The target is an RHS repeat-associated core domain-containing protein from Betaproteobacteria.

Target sequence: MVNTYNNAGRLIQLQRGAAITQYSYNALGQRLQKTNGNGTLRYVYDQAGHLLGEYQANGTAIQETIWLGDMPIAVIKPSADPQNPATYYVWADHLGTPRQITAAANNQLVWRWDSEAFGDTLPNQDPSNSGTTFVYNLRFPGQYYDQESGHFYNYFQDYDPATGRYVESDPIGLDGWSFSTYGYVGGSCLVV

Starting nanobody, numbered sequentially: QVQLVESGGGLVQAGGSLRLSCAASGRGFFILLMGWFRQAQGKEREFVATIYWGSGRTYYTNSVKGRFTISRDDATNTVYLQMNSLKPEDTAIYYCAAKVLERIPGSSPWLEAIYWGQGTQVTVSS

Predicted structure:
């Protein structure tokens, strides 16, 4: 896997064998779009910086999140009838982390993310065994799971749970990548 | 409870313009989308236009595309319908509608609900 970064230290290209994924950012450093062989995904944020929605290149909505302050409370996804989008209730924990998602139409559990007790865990995308997966990539507050990289994207940088480091910057030289071992526990080689 | 109050209807000559507005008021709700429907004499209520509140995405019925524009003002919870190049077949009662999330006191989930205005008459004379 080959990662390419811009001058701000943000991931702009990922190469995994023959597969190439390209990322772009707006002037605020927020990830604006991702492009690969599957097409282009665009990200839109509200004025408070929350991820409002994900869209195709032609502007067709994939999903939109409804925010009460920093708490996600619902997701809407397109349906065949634009005046009747599919509504899903988000059940977040006390920190604002989405844990369960239920369909408003029938109260079916469509998505569940339990814990990371044993490392890098993924959500159950079909907990009711419906035969249809529900895709939702928001994780801890301000984090988006980027499937192509396998990393959590924060609005300013990616975090790699397998390495414990931010993908877009070198923590020891710039952001204290080993600070959890040295800098933030009081033993760093003076990164902090 | 959410209350929708429409205004801006009236009598206009063909080719003219009108601007409808609808303000949503109440407590404990979040607008998902707002829109306009119309009902002509002897016909069923039909969809005209909708706007998604967060993203601002819009959808129109085919007969009004290019002539009608839906817009919103987030600060006042108000939706507008600018109707240009009006035709006699646009004559109808125009209803504002809102799909919201509202919280029922003592209940855990947000609930999806639909509210309607009282309607405002638009008459287009030839």
């Amino acid at each position: 896997m080959v990662n390419t970064y811009n001058n701000a230290g943000r991931l702009i290209q990922l190469q995994r064998g023959a597969a190439i994924t390209q990322y772009s950012y707006n002037a605020l450093g927020q990830r604006l779009q991702k492009t690969n062989g599957n097409g282009t995904l665009r990200y839109v944020y509200d004025q408070a910086g929350h991820l409002l929605g994900e869209y195709q290149a032609n502007g067709t909505a994939i999903q939109e999140t409804i925010w009460l302050g920093d708490m996600p409370i619902a997701v809407i996804k397109p349906s065949a009838d634009p005046q009747n989008p599919a509504t899903y209730y988000v059940w977040a924990d006390h920190l604002g982390t989405p844990r369960q998602i239920t369909a408003a139409a029938n109260n079916q559990l469509v998505w569940r993310w339990d814990s990371e007790a044993f490392g890098d865990t993924l959500p159950n995308q079909d907990p009711s065994n419906s035969g249809t997966t529900f895709v939702y990539n928001l994780r801890f507050p301000g984090q988006y799971y980027d499937q192509e990289s396998g990393h959590f994207y924060n609005y300013f940088q990616d975090y790699d749970p397998a390495t414990g480091r931010y993908v877009e910057s070198d923590p020891i030289g710039l952001d204290g990548w080993s600070f959890s071992t040295y800098g933030y526990v009081g033993g760093s080689c003076l990164v902090v | 409870q959410v209350q929708l109050v429409e205004s801006g209807g009236g009598l206009v000559q063909a080719g003219g313009s009108l601007r409808l507005s609808c303000a949503a008021s109440g407590r404990g709700f979040f607008i998902l989308l707002m829109g306009w429907f119309r009902q002509a004499q002897g016909k069923e209520r039909e969809f005209v236009a909708t706007i998604y509140w967060g993203s601002g995405r819009t959808y129109y019925t085919n007969s009004v595309k290019g002539r009608f524009t839906i817009s919103r003002d987030d600060a006042t919870n108000t939706v507008y319908l600018q109707m240009n190049s009006l035709k006699p077949e646009d004559t109808a009662i125009y209803y504002c509608a809102a799909k919201v999330l509202e919280r029922i006191p003592g209940s855990s989930p947000w609930l999806e609900a639909i509210y309607w205005g009282q309607g405002t008459q638009v008459t287009v004379s030839s």

All structures here are computer models, and the effects on binding are predicted from them rather than measured.

Problem: Binder S55 hydrogen-bonds to target E64, and binder W110 rests on target L68 and I73. S55G with W110Y: keep or toss?

Solution: Toss; predicted binding worsens greatly, and no reliable pose emerges. Glycine lacks the hydroxyl and tyrosine offers less nonpolar surface, so either edit could be responsible.

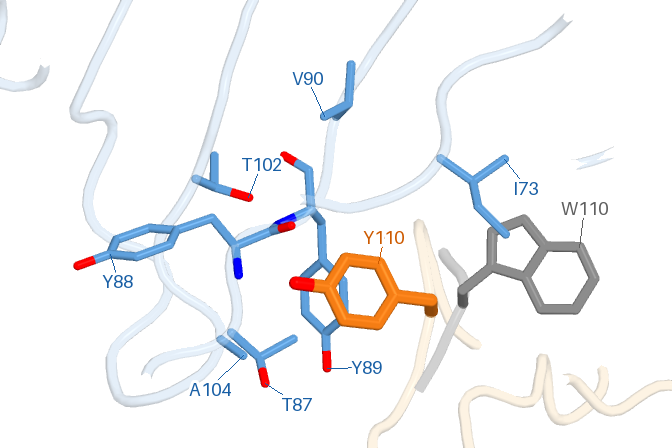
W110Y overlaid on the earlier pose near target I73 and Y89, with the old side chain gray, the new one orange and target residues blue. These views use one predicted model apiece and draw its polar contacts as dashes; only those that persist from model to model count as bonds in the text.

Problem: Binder S55 shares target E64 with binder R57, which forms a salt bridge to it and touches target A61. Would S55T with R57K hurt the modelled grip?

Solution: Yes, it is predicted to weaken sharply, leaving the binder's placement uncertain. Both hydroxyl and charge are preserved, which suggests that side-chain shape matters here.

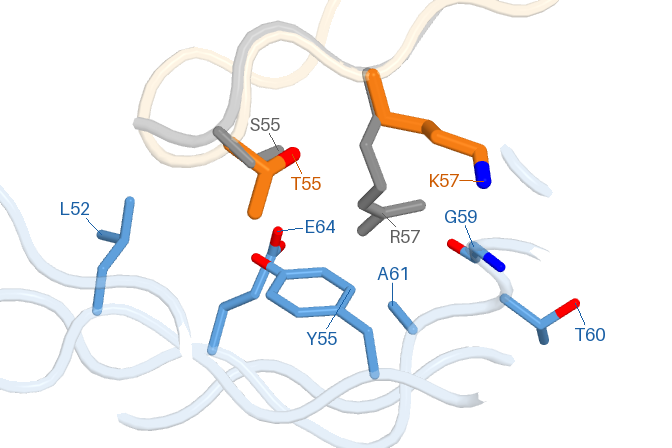
S55T and R57K overlaid on the earlier pose near target A61 and E64.

Problem: In the binder's CDR1 loop, F30 lies against target L68 and I73. Does F30I improve, impair or maintain predicted binding?

Solution: It likely improves it, and F30I enters the working design. Isoleucine retains only the L68 contact. A smaller nonpolar side chain may fit more comfortably, though the contacts alone do not explain the gain.

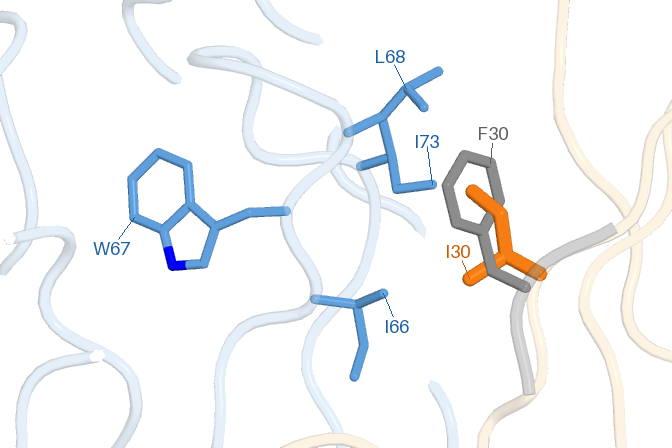
F30I beside target L68 and I73.

Problem: Binder I30 now meets target L68, while binder L33 meets target P85. How does binding shift, if at all, in the model with I30Y and L33S?

Solution: Predicted binding shifts far downward, with no dependable pose. Tyrosine may crowd position 30, or polar serine may be a poor partner for the proline ring.

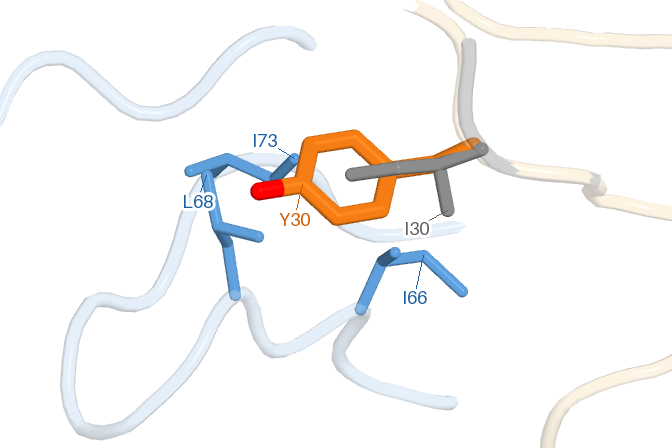
I30Y overlaid on the earlier pose near target I66, L68 and I73.

Problem: Binder I30 touches target L68, and binder R57 touches target Y55 and A61 while pairing with E64. Is the variant with I30F and R57K expected to hold on more tightly?

Solution: Seemingly not; its computed grip loosens drastically and its pose is unresolved. This is simply the starting design plus R57K, so suspicion falls on lysine, which may be a poor geometric substitute for arginine.

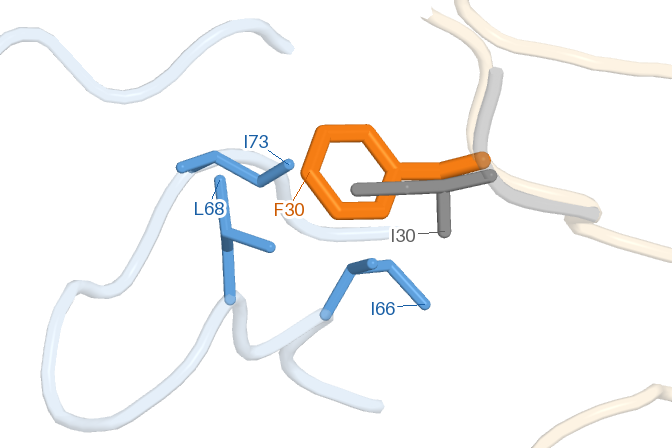
I30F overlaid on the earlier pose near target L68 and I73.

Problem: In CDR2, binder Y59 leans on target P82. Y59F: keep or toss?

Solution: Either, since predicted binding is about the same; the working design retains tyrosine. Phenylalanine also leans on P82, suggesting that the ring suffices for this contact.

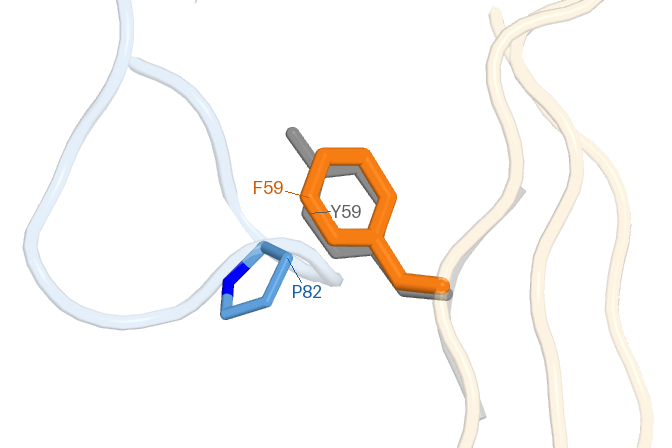
Y59F beside target P82.

Problem: Binder S55 hydrogen-bonds to target E64. Would S55T alone hurt the modelled grip?

Solution: Yes, binding is predicted to weaken, so serine stays. Threonine keeps the bond and adds packing against target L52 and E64, but binder R57 loses touch with target Y55. Branching close to the backbone may disturb the loop.

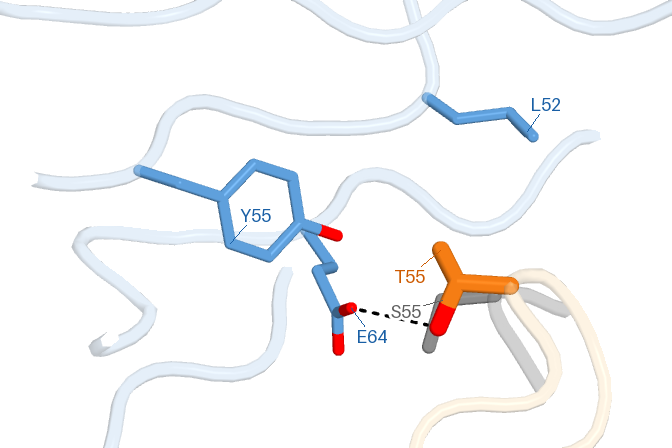
S55T among target L52, Y55 and E64.

Problem: Binder G54 only grazes target L52, while binder R57 contacts target Y55 and A61 and pairs with E64. Does G54L with R57H improve, impair or maintain predicted binding?

Solution: It likely impairs it, and both edits are dropped. Leucine reaches target L52 and I66, while histidine touches target Y55 and bonds to the G59 backbone. Binder L32 takes over target I76 from binder Y52, and binder K99 gains a bond to the target's P85 backbone. The lost salt bridge or glycine's lost flexibility may outweigh these additions.

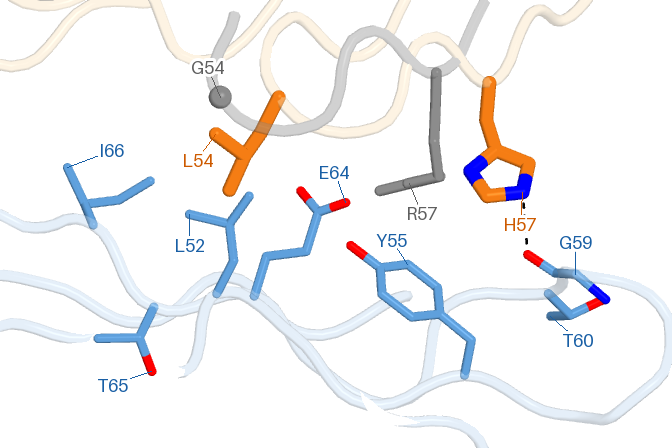
G54L and R57H near target L52, Y55, G59 and I66.

Problem: In CDR1, binder G28 has no lasting target contact, and binder L32 sits on target I66. How does predicted binding shift, if at all, with G28N and L32P?

Solution: It falls steeply, and the model finds no convincing pose. Replacing glycine and introducing proline both restrict the backbone, so either could distort the loop.

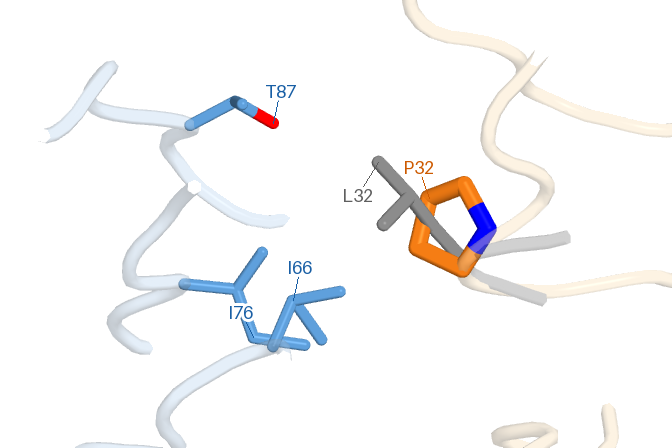
L32P overlaid on the earlier pose near target I66, I76 and T87.

Problem: Binder Y52 touches target I76 and P85 and hydrogen-bonds to the backbone of P82, which binder Y59 also contacts. Do Y52H and Y59R tighten the modelled hold?

Solution: Seemingly not; the predicted grip is far looser, with no trustworthy pose. Trading two tyrosines for more polar residues probably suits this proline-rich surface poorly.

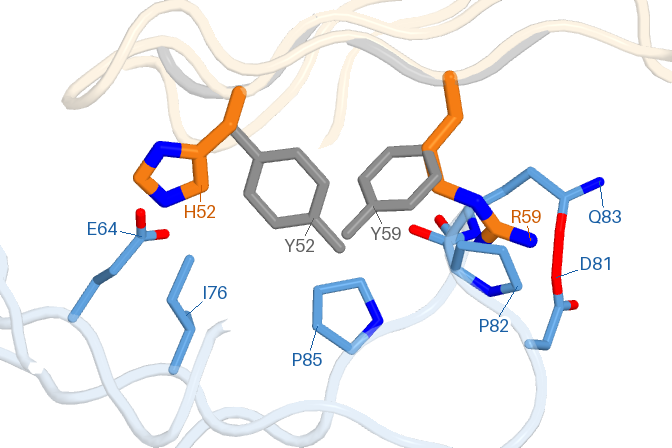
Y52H and Y59R overlaid on the earlier pose near target I76, P82 and P85.

Problem: In CDR3, binder L101 covers target I73, and binder L111 meets target Y89. L101T with L111P: keep or toss?

Solution: Toss; computed binding is much worse, and the placement is uncertain. Shorter threonine may sacrifice hydrophobic packing, or proline may bend the loop.

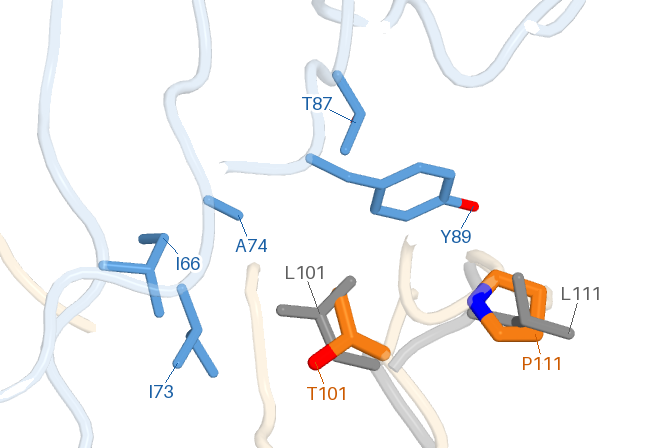
L101T and L111P overlaid on the earlier pose near target I73 and Y89.

Problem: Binder L111 rests against target Y89. Would L111F hurt the predicted grip?

Solution: No, it should hold roughly steady, and leucine stays. Phenylalanine hardly brushes Y89, suggesting that close side-chain packing here contributes little.

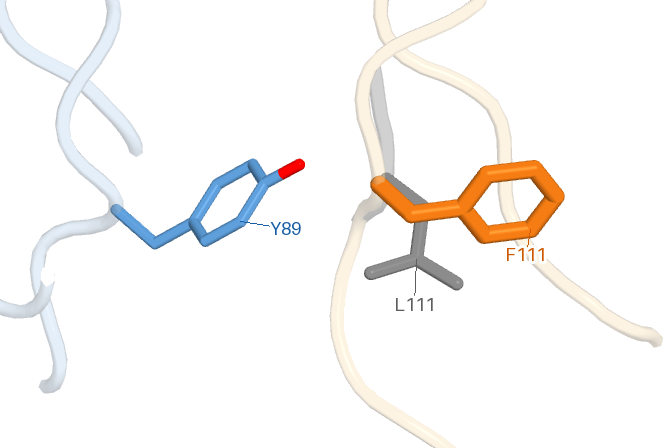
L111F beside target Y89.

Problem: Binder L32 contacts target I66. Does L32M improve, impair or maintain predicted binding?

Solution: It likely maintains it, and the working design is unchanged. Methionine touches target I66 and T87, and binder L101 also reaches I66. A flexible nonpolar substitute seems acceptable, but the extra contacts bring no clear benefit.

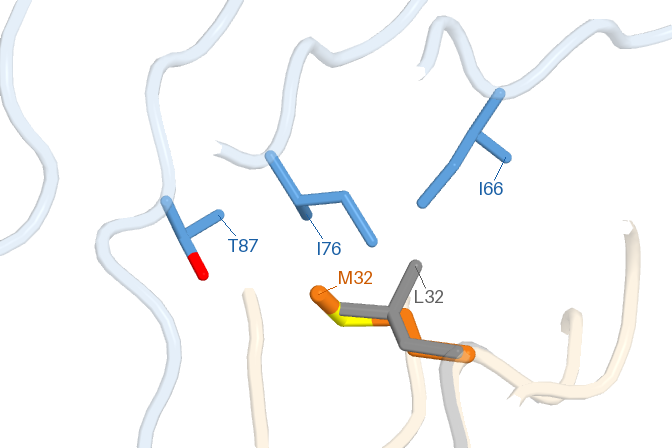
L32M among target I66, I76 and T87.

Problem: Binder Y52 lies on target I76 and P85 and bonds to the P82 backbone; binder P109, in CDR3, meets target W91. How does predicted binding shift, if at all, with Y52W and P109L?

Solution: It shifts upward in the model, and both edits join the working design. Tryptophan preserves tyrosine's contacts and adds target A61, E64 and P78, while leucine stays on W91. Binder T50, K99 and L101 gain contacts, although binder I30 leaves target L68. The larger ring plausibly fills its site better, but this trial cannot divide the credit.

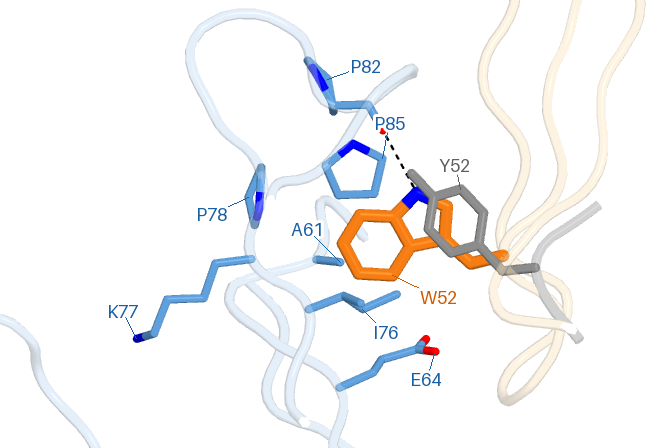
Y52W among target A61, E64, I76, P78 and P85.

Problem: Binder S55 now touches target Y55 and bonds to E64. Binder R57 lies against target Y55 and G59, without its earlier salt bridge. Do S55Y and R57S tighten the modelled hold?

Solution: Seemingly yes; predicted binding improves, and both are carried forward. The new tyrosine packs against target V44 and Y55 and bonds to E64 through its own backbone. Serine bonds to the target's G59 backbone. Binder W52 adds target Q63 and K77, binder I30 reaches target I66, and binder T50 leaves target Q83. The smaller residue at 57 may make room for the ring at 55.

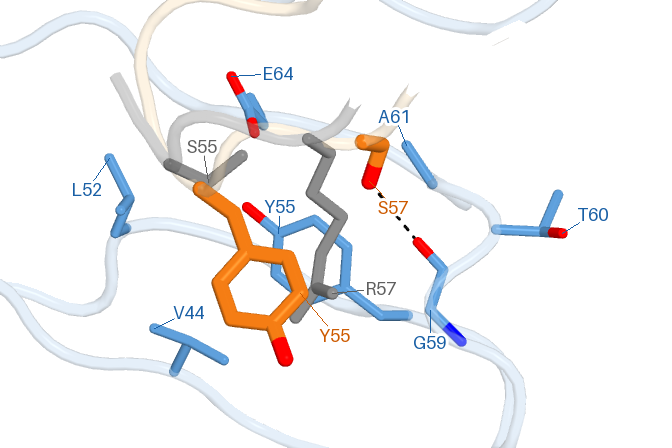
S55Y and R57S near target V44, Y55, G59 and E64.

Problem: Binder W52 nestles among target A61, Q63, E64, I76, K77, P78 and P85. W52Y: keep or toss?

Solution: Toss; predicted binding worsens greatly. The pose moves, with tyrosine touching target L68 and bonding to the G176 backbone. Binder I30 loses target I66, and binder G54 loses its backbone bond to target E64. This single edit suggests that tryptophan's broad ring anchors the working design.

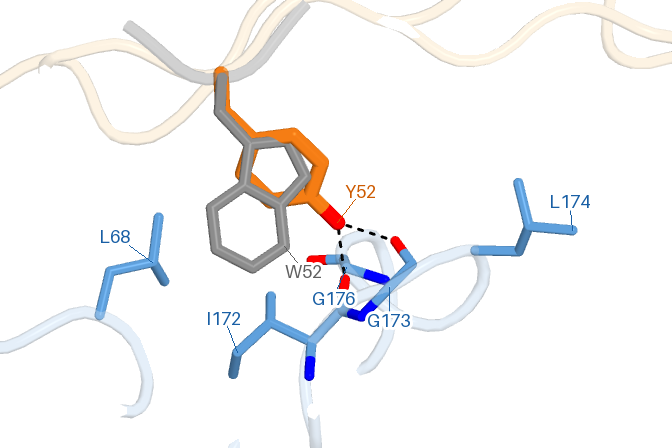
W52Y near target L68 and G176, with the old binder overlaid on the new pose.

The best design carries F30I, Y52W, S55Y, R57S and P109L. It is predicted to bind far better than the start, with a confidently modelled interface.

Final sequence: QVQLVESGGGLVQAGGSLRLSCAASGRGFIILLMGWFRQAQGKEREFVATIWWGYGSTYYTNSVKGRFTISRDDATNTVYLQMNSLKPEDTAIYYCAAKVLERIPGSSLWLEAIYWGQGTQVTVSS

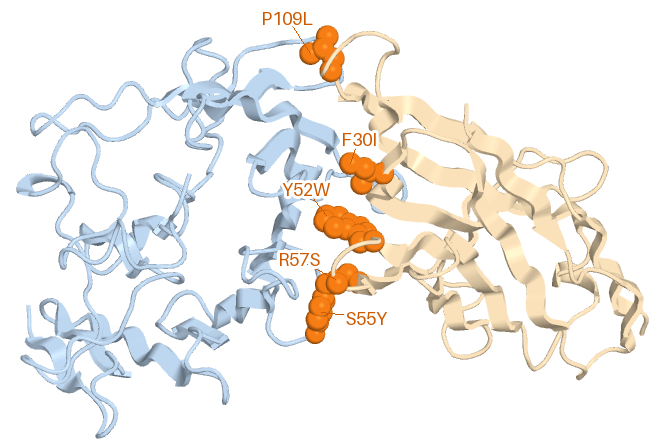
The final complex, with the target pale blue, the binder pale orange and the edited side chains as orange spheres.

The predictions favor a CDR2 with tryptophan at 52 against target I76, P78 and P85, tyrosine at 55 paired with serine at 57, and an aromatic ring at 59. Target E64 is met by the binder's backbone at 54 and 55.

They also favor nonpolar side chains over the target's strands: binder I30, L32 and L101 on target I66, binder W110 on target L68 and I73, and binder L109 on target W91. Binder K99 supplies hydrogen bonds to target N84 and P85, and binder E112 to target T87 and Y89, though no trial edits either.

They disfavor a smaller ring at binder position 52, threonine at 55, phenylalanine at 30 and probably lysine at 57. New loop prolines and polar replacements for contacting leucines also look risky, though that evidence comes only from paired edits.